User: The target is OBP from Obtectomera, possibly a single domain of it: MDGRICLLLVFLVGGSDAMTRAQLKNSAKMLKKNCMAKNSVTEDQIGNIEKGQFIEEKPVMCYIACIYQMMSIVKNNKLNYEASIKQVDMMYPNDLKESVKKSIENCKSVSDKYKDICEASYWTAKCIYEDNPKDFIFA

The starting minibinder is: SREAALRIIRKLIMFFVKIGKNLKSLEEKKEFKKDAREFIERELKKAGFSEEEIEEVLNEFDELMNKELLGQ

Predicted complex (target, then binder):
Amino acid sequence: MDGRICLLLVFLVGGSDAMTRAQLKNSAKMLKKNCMAKNSVTEDQIGNIEKGQFIEEKPVMCYIACIYQMMSIVKNNKLNYEASIKQVDMMYPNDLKESVKKSIENCKSVSDKYKDICEASYWTAKCIYEDNPKDFIFA
Amino acid sequence: SREAALRIIRKLIMFFVKIGKNLKSLEEKKEFKKDAREFIERELKKAGFSEEEIEEVLNEFDELMNKELLGQ
Repeated sequence: MDGRICLLLVFLVGGSDAMTRAQLKNSAKMLKKNCMAKNSVTEDQIGNIEKGQFIEEKPVMCYIACIYQMMSIVKNNKLNYEASIKQVDMMYPNDLKESVKKSIENCKSVSDKYKDICEASYWTAKCIYEDNPKDFIFA
Repeated sequence: SREAALRIIRKLIMFFVKIGKNLKSLEEKKEFKKDAREFIERELKKAGFSEEEIEEVLNEFDELMNKELLGQ
């Protein structure tokens, strides 16, 4: 048995290693390509969301919803607070976890105003950005 | 370290499996597998793994994706 192969297959249960901001952002680009195609949006429409450019157009809103759906934080066609907290704990850099979770908590009721997942996702993401722009990461 | 890089890459692989399961069509799953494979390969190269080590990890990724996404 080749020991190098066995080491590569070892599962990390509850691993303490955290992704860097750059690694998280780069891995999120995989979601971006798929969600741009599904919602027929261009880079000009969605490329500056992380910098606070929230263009108020339905395709952009549905792009944001697509990202949240791909991250498994949408359940029964609704944003799920507990699922979003789990994703932050699992994937986010350690120095961002508490501040991002606080922003999610501060904005958790925003989605209650909207039946449409695209609108709920858009306004929730915008609320989270405005709550702490410095720590906001989005694809 | 190489061990730390492997742990992060393992986390990315599991994340990509989870994302791929949320795709609805077989065509989307196949395209995503291709893109994710290229991403994993690049990260392994950055971490300094040999071509043989990279091939072994990518074969394991392919098997996991085929099983979990494509029902194989």

Expert: The structures and binding effects discussed here are model predictions, not experimental findings.

User: What happens with lysine 11 to leucine and glutamate 28 to lysine in the binder?

Expert: This mutant is predicted to bind worse, so the starting design remains the template. In the template, Lys11 on helix 1 hydrogen-bonds to the backbone of target Asp17, and Glu28 on helix 2 forms a salt bridge with target Lys38. Leucine's side chain cannot hydrogen-bond, and Lys28 would face a like charge. Either could matter, but the mutant cannot be placed reliably on the target.

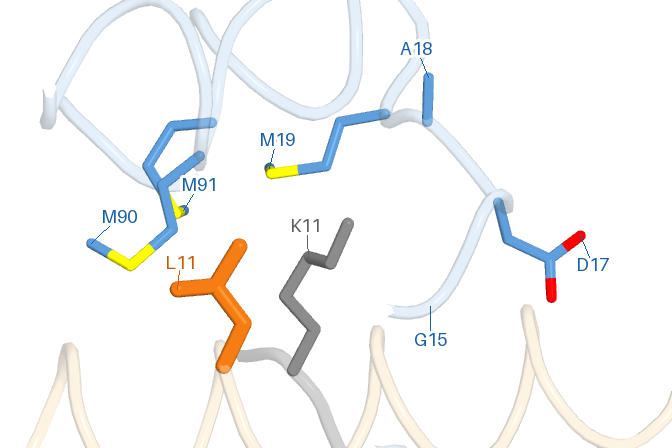
Lysine 11 to leucine, overlaid on the template's pose near target Asp17 and Met90, with the old side chain gray, the new one orange and target residues blue. The close-ups each come from a single predicted structure, whose polar contacts are dashed; the discussion ignores those that don't recur across predictions.

User: What about phenylalanine 16 to threonine with aspartate 35 to glutamate?

Expert: Predicted binding is weaker, and the template stays. Phe16 on helix 1 rests against target Met30, while Asp35 on helix 2 pairs with target Lys33. Threonine gives up the aromatic surface, whereas glutamate keeps the charge on a longer arm. The lost ring seems the likelier cause, though the edits come together and the new contacts are uncertain.

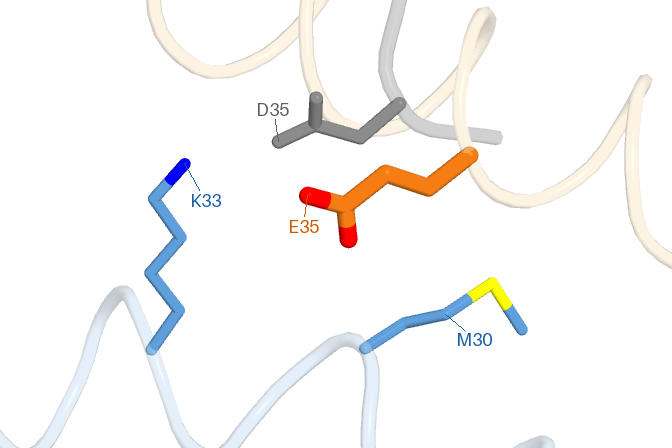
Aspartate 35 to glutamate, with target Met30 and Lys33.

User: And glutamate 60 to arginine?

Expert: The edit is predicted to be neutral and is not kept. Glu60 on helix 3 only grazes target Leu8 and Leu9, and arginine lies against target Leu7 instead. Reversing the charge apparently matters little beside these nonpolar residues.

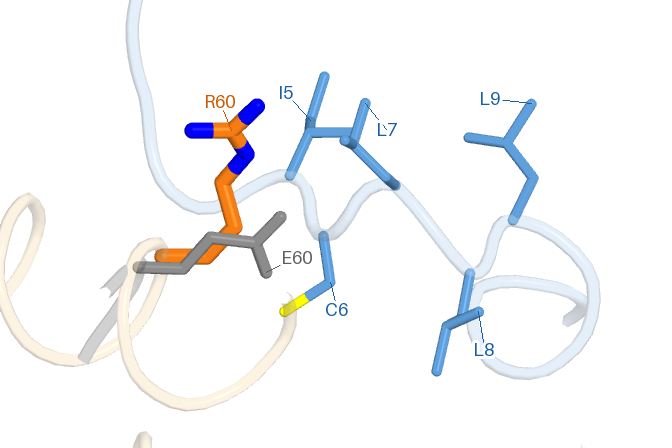
Glutamate 60 to arginine, with target Leu7, Leu8 and Leu9.

User: How does isoleucine 8 to valine fare with asparagine 22 to aspartate?

Expert: The pair comes out behind in the prediction and is dropped. Both sit on helix 1. Ile8 contacts target Gln23, while Asn22 leans on target Met70 and hydrogen-bonds to Ser72 and the backbone of Gln69 and Met70. Aspartate lacks the amide's hydrogen-bond donor and could be repelled by backbone carbonyls. That is an inference, since valine also trims position 8 and the binding mode is unresolved.

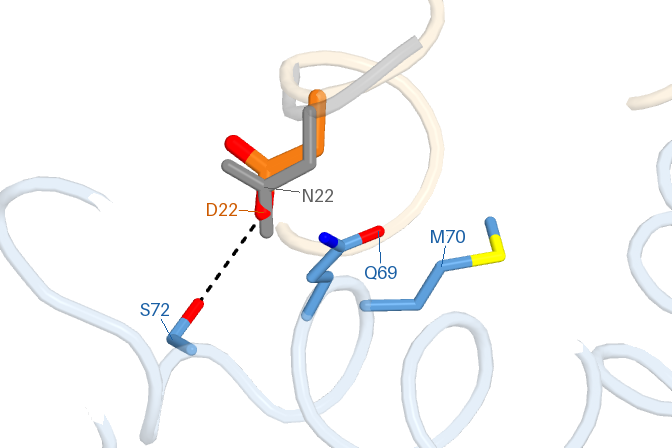
Asparagine 22 to aspartate, with target Gln69, Met70 and Ser72.

User: Suppose we change arginine 7 to tyrosine and leucine 23 to serine.

Expert: That gives a predicted loss, so neither edit stays. Arg7 on helix 1 lies along target Leu12 and forms a salt bridge with Asp17. Leu23, in the loop after that helix, covers target Met70. Tyrosine removes the charge and serine removes most of the nonpolar surface, but without a dependable model of the complex their effects cannot be separated.

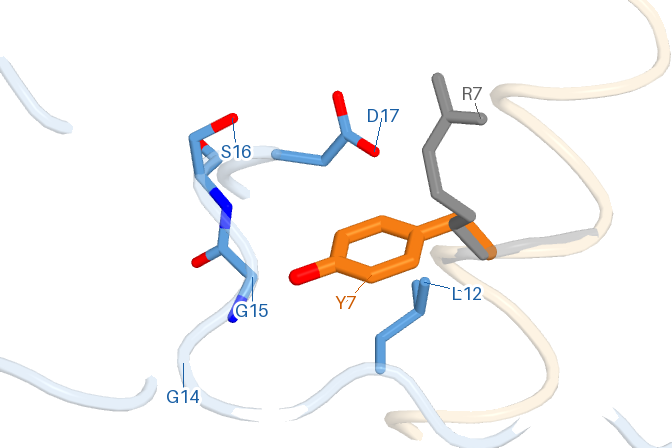
Arginine 7 to tyrosine, overlaid on the template's pose near target Leu12 and Asp17.

User: What does asparagine 22 to alanine do alone?

Expert: It is predicted to be deleterious, leaving the template unchanged. A methyl group cannot make asparagine's hydrogen bonds to target Gln69, Met70 and Ser72, and it offers Met70 less surface. The mutant's placement is uncertain, but this single edit suggests that position 22 needs reach or polarity.

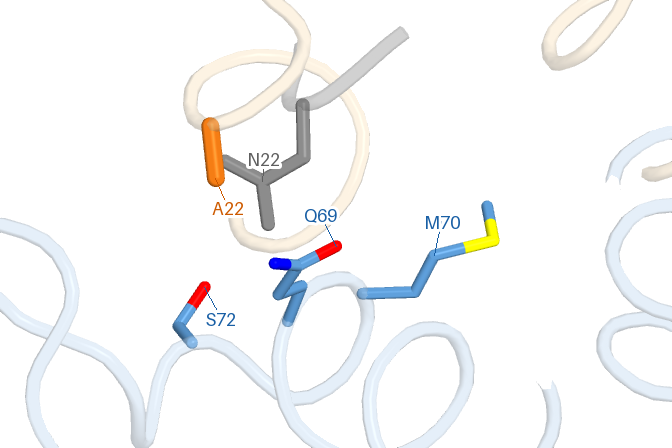
Asparagine 22 to alanine, with target Gln69, Met70 and Ser72.

User: And isoleucine 8 to valine with asparagine 22 to lysine?

Expert: This mutant is predicted to bind far better and becomes the template. Val8 contacts target Asp17 and Met19, where isoleucine met Gln23. Lys22 gives up asparagine's hydrogen bonds but stays against target Met70. Elsewhere, binder Lys11 gains a hydrogen bond to the backbone of target Met90, binder Leu23 reaches target Asn34, and binder Glu43 hydrogen-bonds to target Gln23.

The aspartate mutant also carried Val8, so lysine is clearly favored over aspartate in that setting. Its long aliphatic stem may suit methionine, and its positive tip may suit nearby carbonyls. Valine's own contribution is unknown.

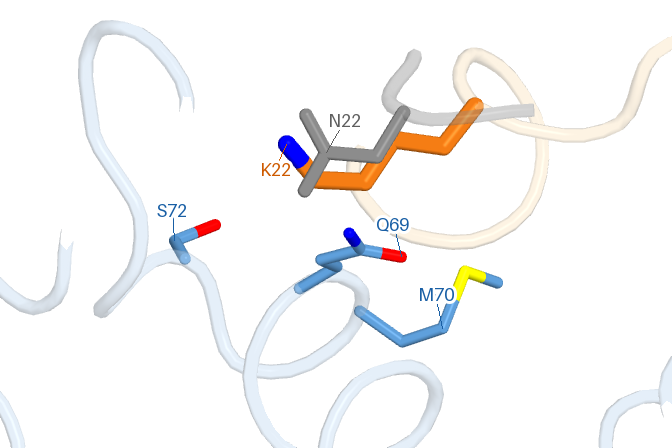
Asparagine 22 to lysine, with target Gln69, Met70 and Ser72.

User: How about phenylalanine 15 to methionine and lysine 22 to valine?

Expert: The predicted loss is large, and both edits are discarded. In the template, Phe15 on helix 1 nestles against target Met71 and Met91, and Lys22 against Met70. Methionine replaces a rigid ring with a flexible chain, while valine is short and, being branched near the backbone, less suited to a helix. Either could loosen this methionine patch, though no trustworthy arrangement emerges to show how.

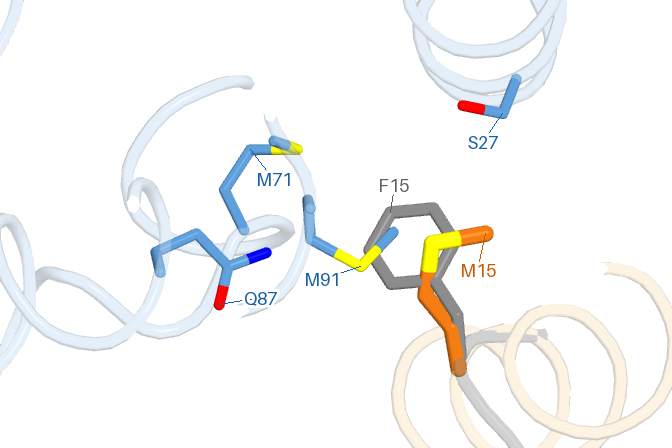
Phenylalanine 15 to methionine, overlaid on the template's pose near target Met71 and Met91.

User: What follows from lysine 18 to threonine with alanine 36 to glutamine?

Expert: Predicted binding is much weaker, so the template holds. Lys18 on helix 1 only brushes target Ser72, and Ala36 on helix 2 is just within reach of target Met30. Such light contacts do not explain the result, and the mutant's own are uncertain. Glutamine might crowd Met30, or threonine might destabilize helix 1.

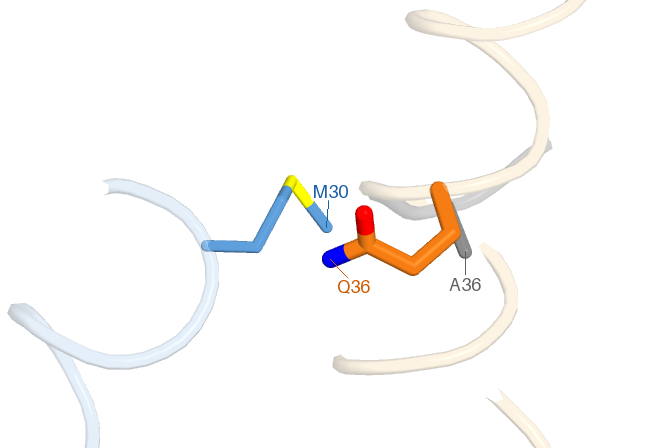
Alanine 36 to glutamine, overlaid on the template's pose near target Met30.

User: What about alanine 4 to glycine with glutamate 31 to aspartate?

Expert: The pair comes out ahead in the prediction and forms the new template. Position 4 on helix 1 skims target Asp17 before and after, and position 31 on helix 2 keeps its salt bridge with target Lys33. Binder Arg7 gains contact with target Leu12 and binder Lys22 with target Ser72, while binder Phe15 leaves target Met71. The shorter side chains may let the binder settle differently, but their own contacts do not explain the gain, and neither can be credited alone.

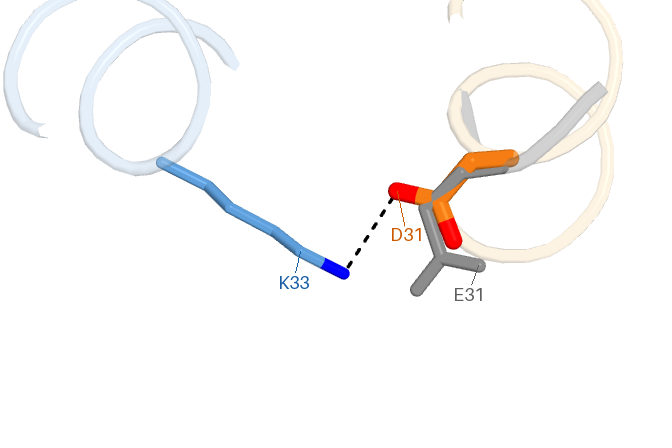
Glutamate 31 to aspartate, with target Lys33.

User: And arginine 7 to aspartate with valine 8 to leucine?

Expert: This mutant is predicted to bind far worse and is set aside. In the template, Arg7 lies against target Leu12, and Val8 sits at the fringe of target Asp17, Ala18, Met19 and Gln23. Aspartate would bring a negative charge near Asp17, and leucine could crowd the loop containing it. Both explanations are tentative, because the mutant has no well-defined position on the target.

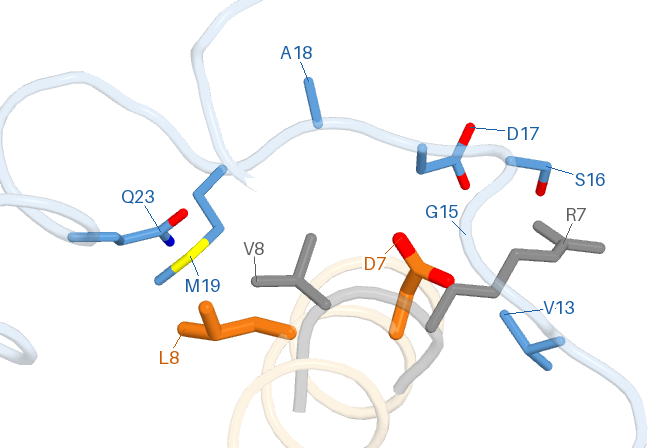
Arginine 7 to aspartate and valine 8 to leucine, with target Asp17, Ala18, Met19 and Gln23.

User: What does isoleucine 19 to alanine do?

Expert: It brings a large predicted gain and is carried into the template. Ile19 on helix 1 contacts target Leu31, whereas alanine sits against target Met70. Binder Phe15 now reaches Leu31 and regains target Met71, and binder Val8 closes on target Met19, although binder Lys22 loses its hydrogen bond and packing with target Ser72. Isoleucine's bulk probably keeps the helix from seating fully, and removing it lets the neighboring ring fit more snugly.

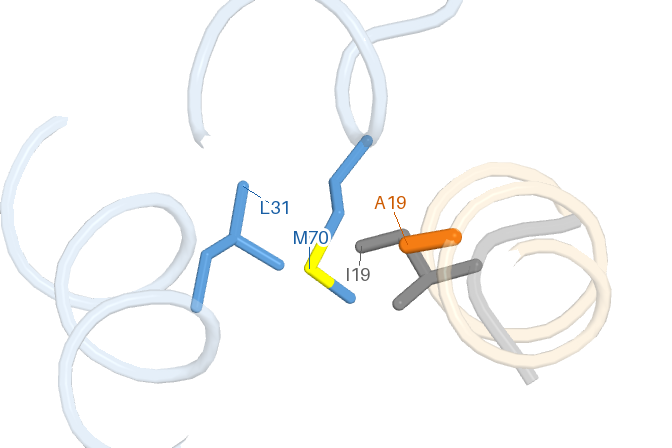
Isoleucine 19 to alanine, with target Leu31 and Met70.

User: How does leucine 12 to phenylalanine compare?

Expert: Predicted binding is about the same, so leucine stays. Binder Leu12 on helix 1 touches target Met19, and the ring extends to Gln23, Ser27 and Met91 as well. Binder Phe15 also picks up target Gln87. However, binder Arg7 trades its packing and salt bridge with target Asp17 for contact with Gly15 and a hydrogen bond to the Ser16 backbone. These changes may offset each other.

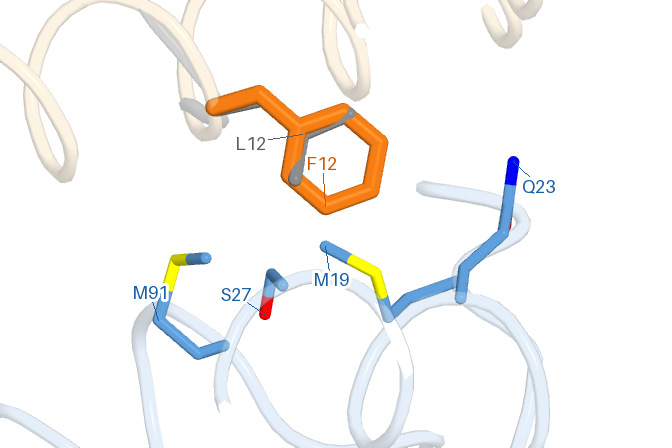
Leucine 12 to phenylalanine, with target Met19, Gln23, Ser27 and Met91.

User: And arginine 2 to lysine with methionine 14 to isoleucine?

Expert: The prediction shows no real change, and the template is retained. Neither original residue, both on helix 1, has a lasting contact with the target, and Lys2 has none either. Ile14 gains a nonpolar contact with target Met90, while binder Arg7 loses its salt bridge with target Asp17, possibly an even exchange.

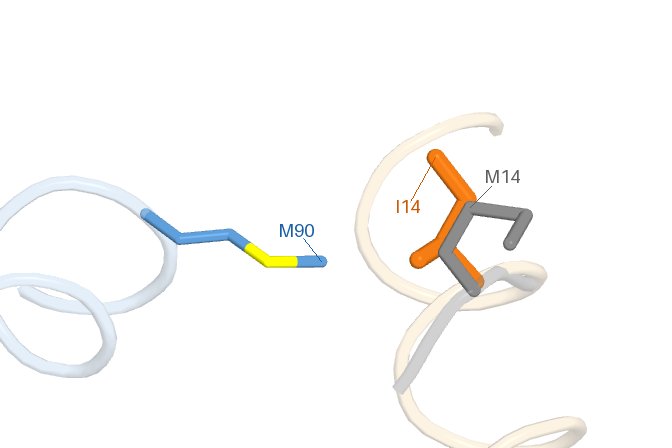
Methionine 14 to isoleucine, with target Met90.

User: What about valine 57 to alanine?

Expert: This edit is predicted to be neutral and is not adopted. Position 57 on helix 3 makes no persistent target contact with either side chain, which probably explains the tolerance. Binder Arg7 no longer packs against target Asp17, with no evident cost.

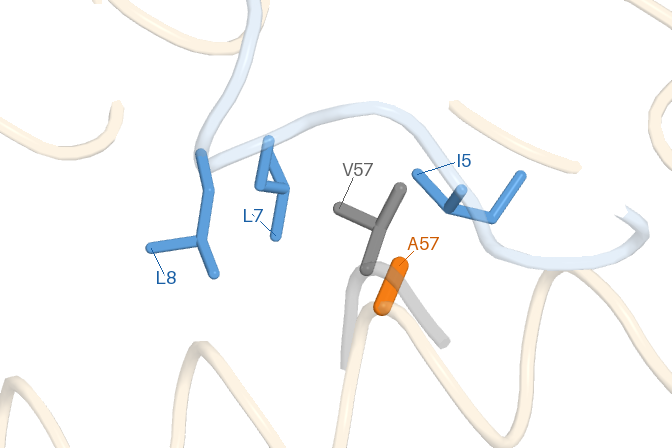
Valine 57 to alanine, with target Ile5, Leu7 and Leu8.

User: And arginine 2 to leucine with phenylalanine 39 to leucine?

Expert: The mutant comes out behind in the prediction, so the template stands. Position 2 remains clear of the target. Phe39 on helix 2 spans target Asn26, Ser27 and Met30, but leucine misses Ser27, and the loss occurs despite a new contact between binder Leu6 and target Leu12. Reduced coverage of the target helix is a plausible cause, although an indirect effect of Leu2 is possible.

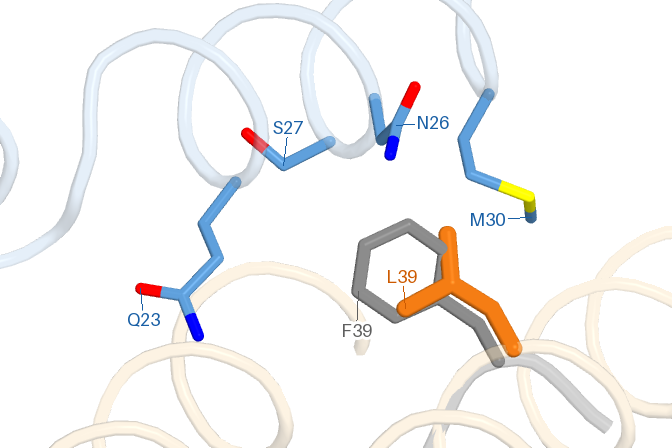
Phenylalanine 39 to leucine, with target Asn26, Ser27 and Met30.

User: Which design is best overall, and what does this target want?

Expert: The best is the template carrying alanine 4 to glycine, isoleucine 8 to valine, isoleucine 19 to alanine, asparagine 22 to lysine and glutamate 31 to aspartate. It is predicted to bind far better than the starting design, with a confidently modelled interface.

Its sequence is: SREGALRVIRKLIMFFVKAGKKLKSLEEKKDFKKDAREFIERELKKAGFSEEEIEEVLNEFDELMNKELLGQ

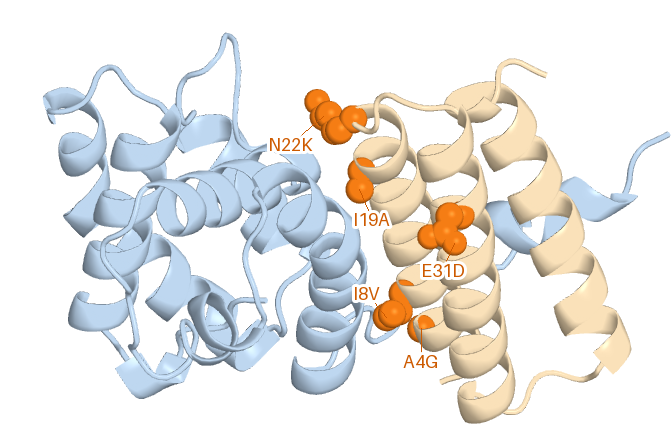
The final complex, with the target pale blue, the binder pale orange and side chains that differ from the start as orange spheres.

The predictions favor aromatic rings against the target's methionine-rich surface. Binder Phe15 meets target Ser27, Leu31, Met71 and Met91, while binder Phe16, Phe32 and Phe39 surround target Met30. Around target Met70, they favor a small residue at binder position 19, a long lysine at 22 and nonpolar Leu23. Target Met19 takes binder Val8 and either leucine or phenylalanine at 12.

Complementary polar groups border this core. Binder Arg7 and Lys11 pair with target Asp17, binder Asp31 and Asp35 pair with target Lys33, and binder Glu43 hydrogen-bonds to target Gln23. Binder positions 14, 57 and 60 tolerate the edits tried.

The predictions argue most directly against isoleucine's bulk at binder position 19 and against alanine or aspartate at 22. More tentatively, since the evidence comes from paired edits, they disfavor replacing the rings at 15, 16 and 39, removing the positive charge at 7 or 11, and combining Thr18 with Gln36.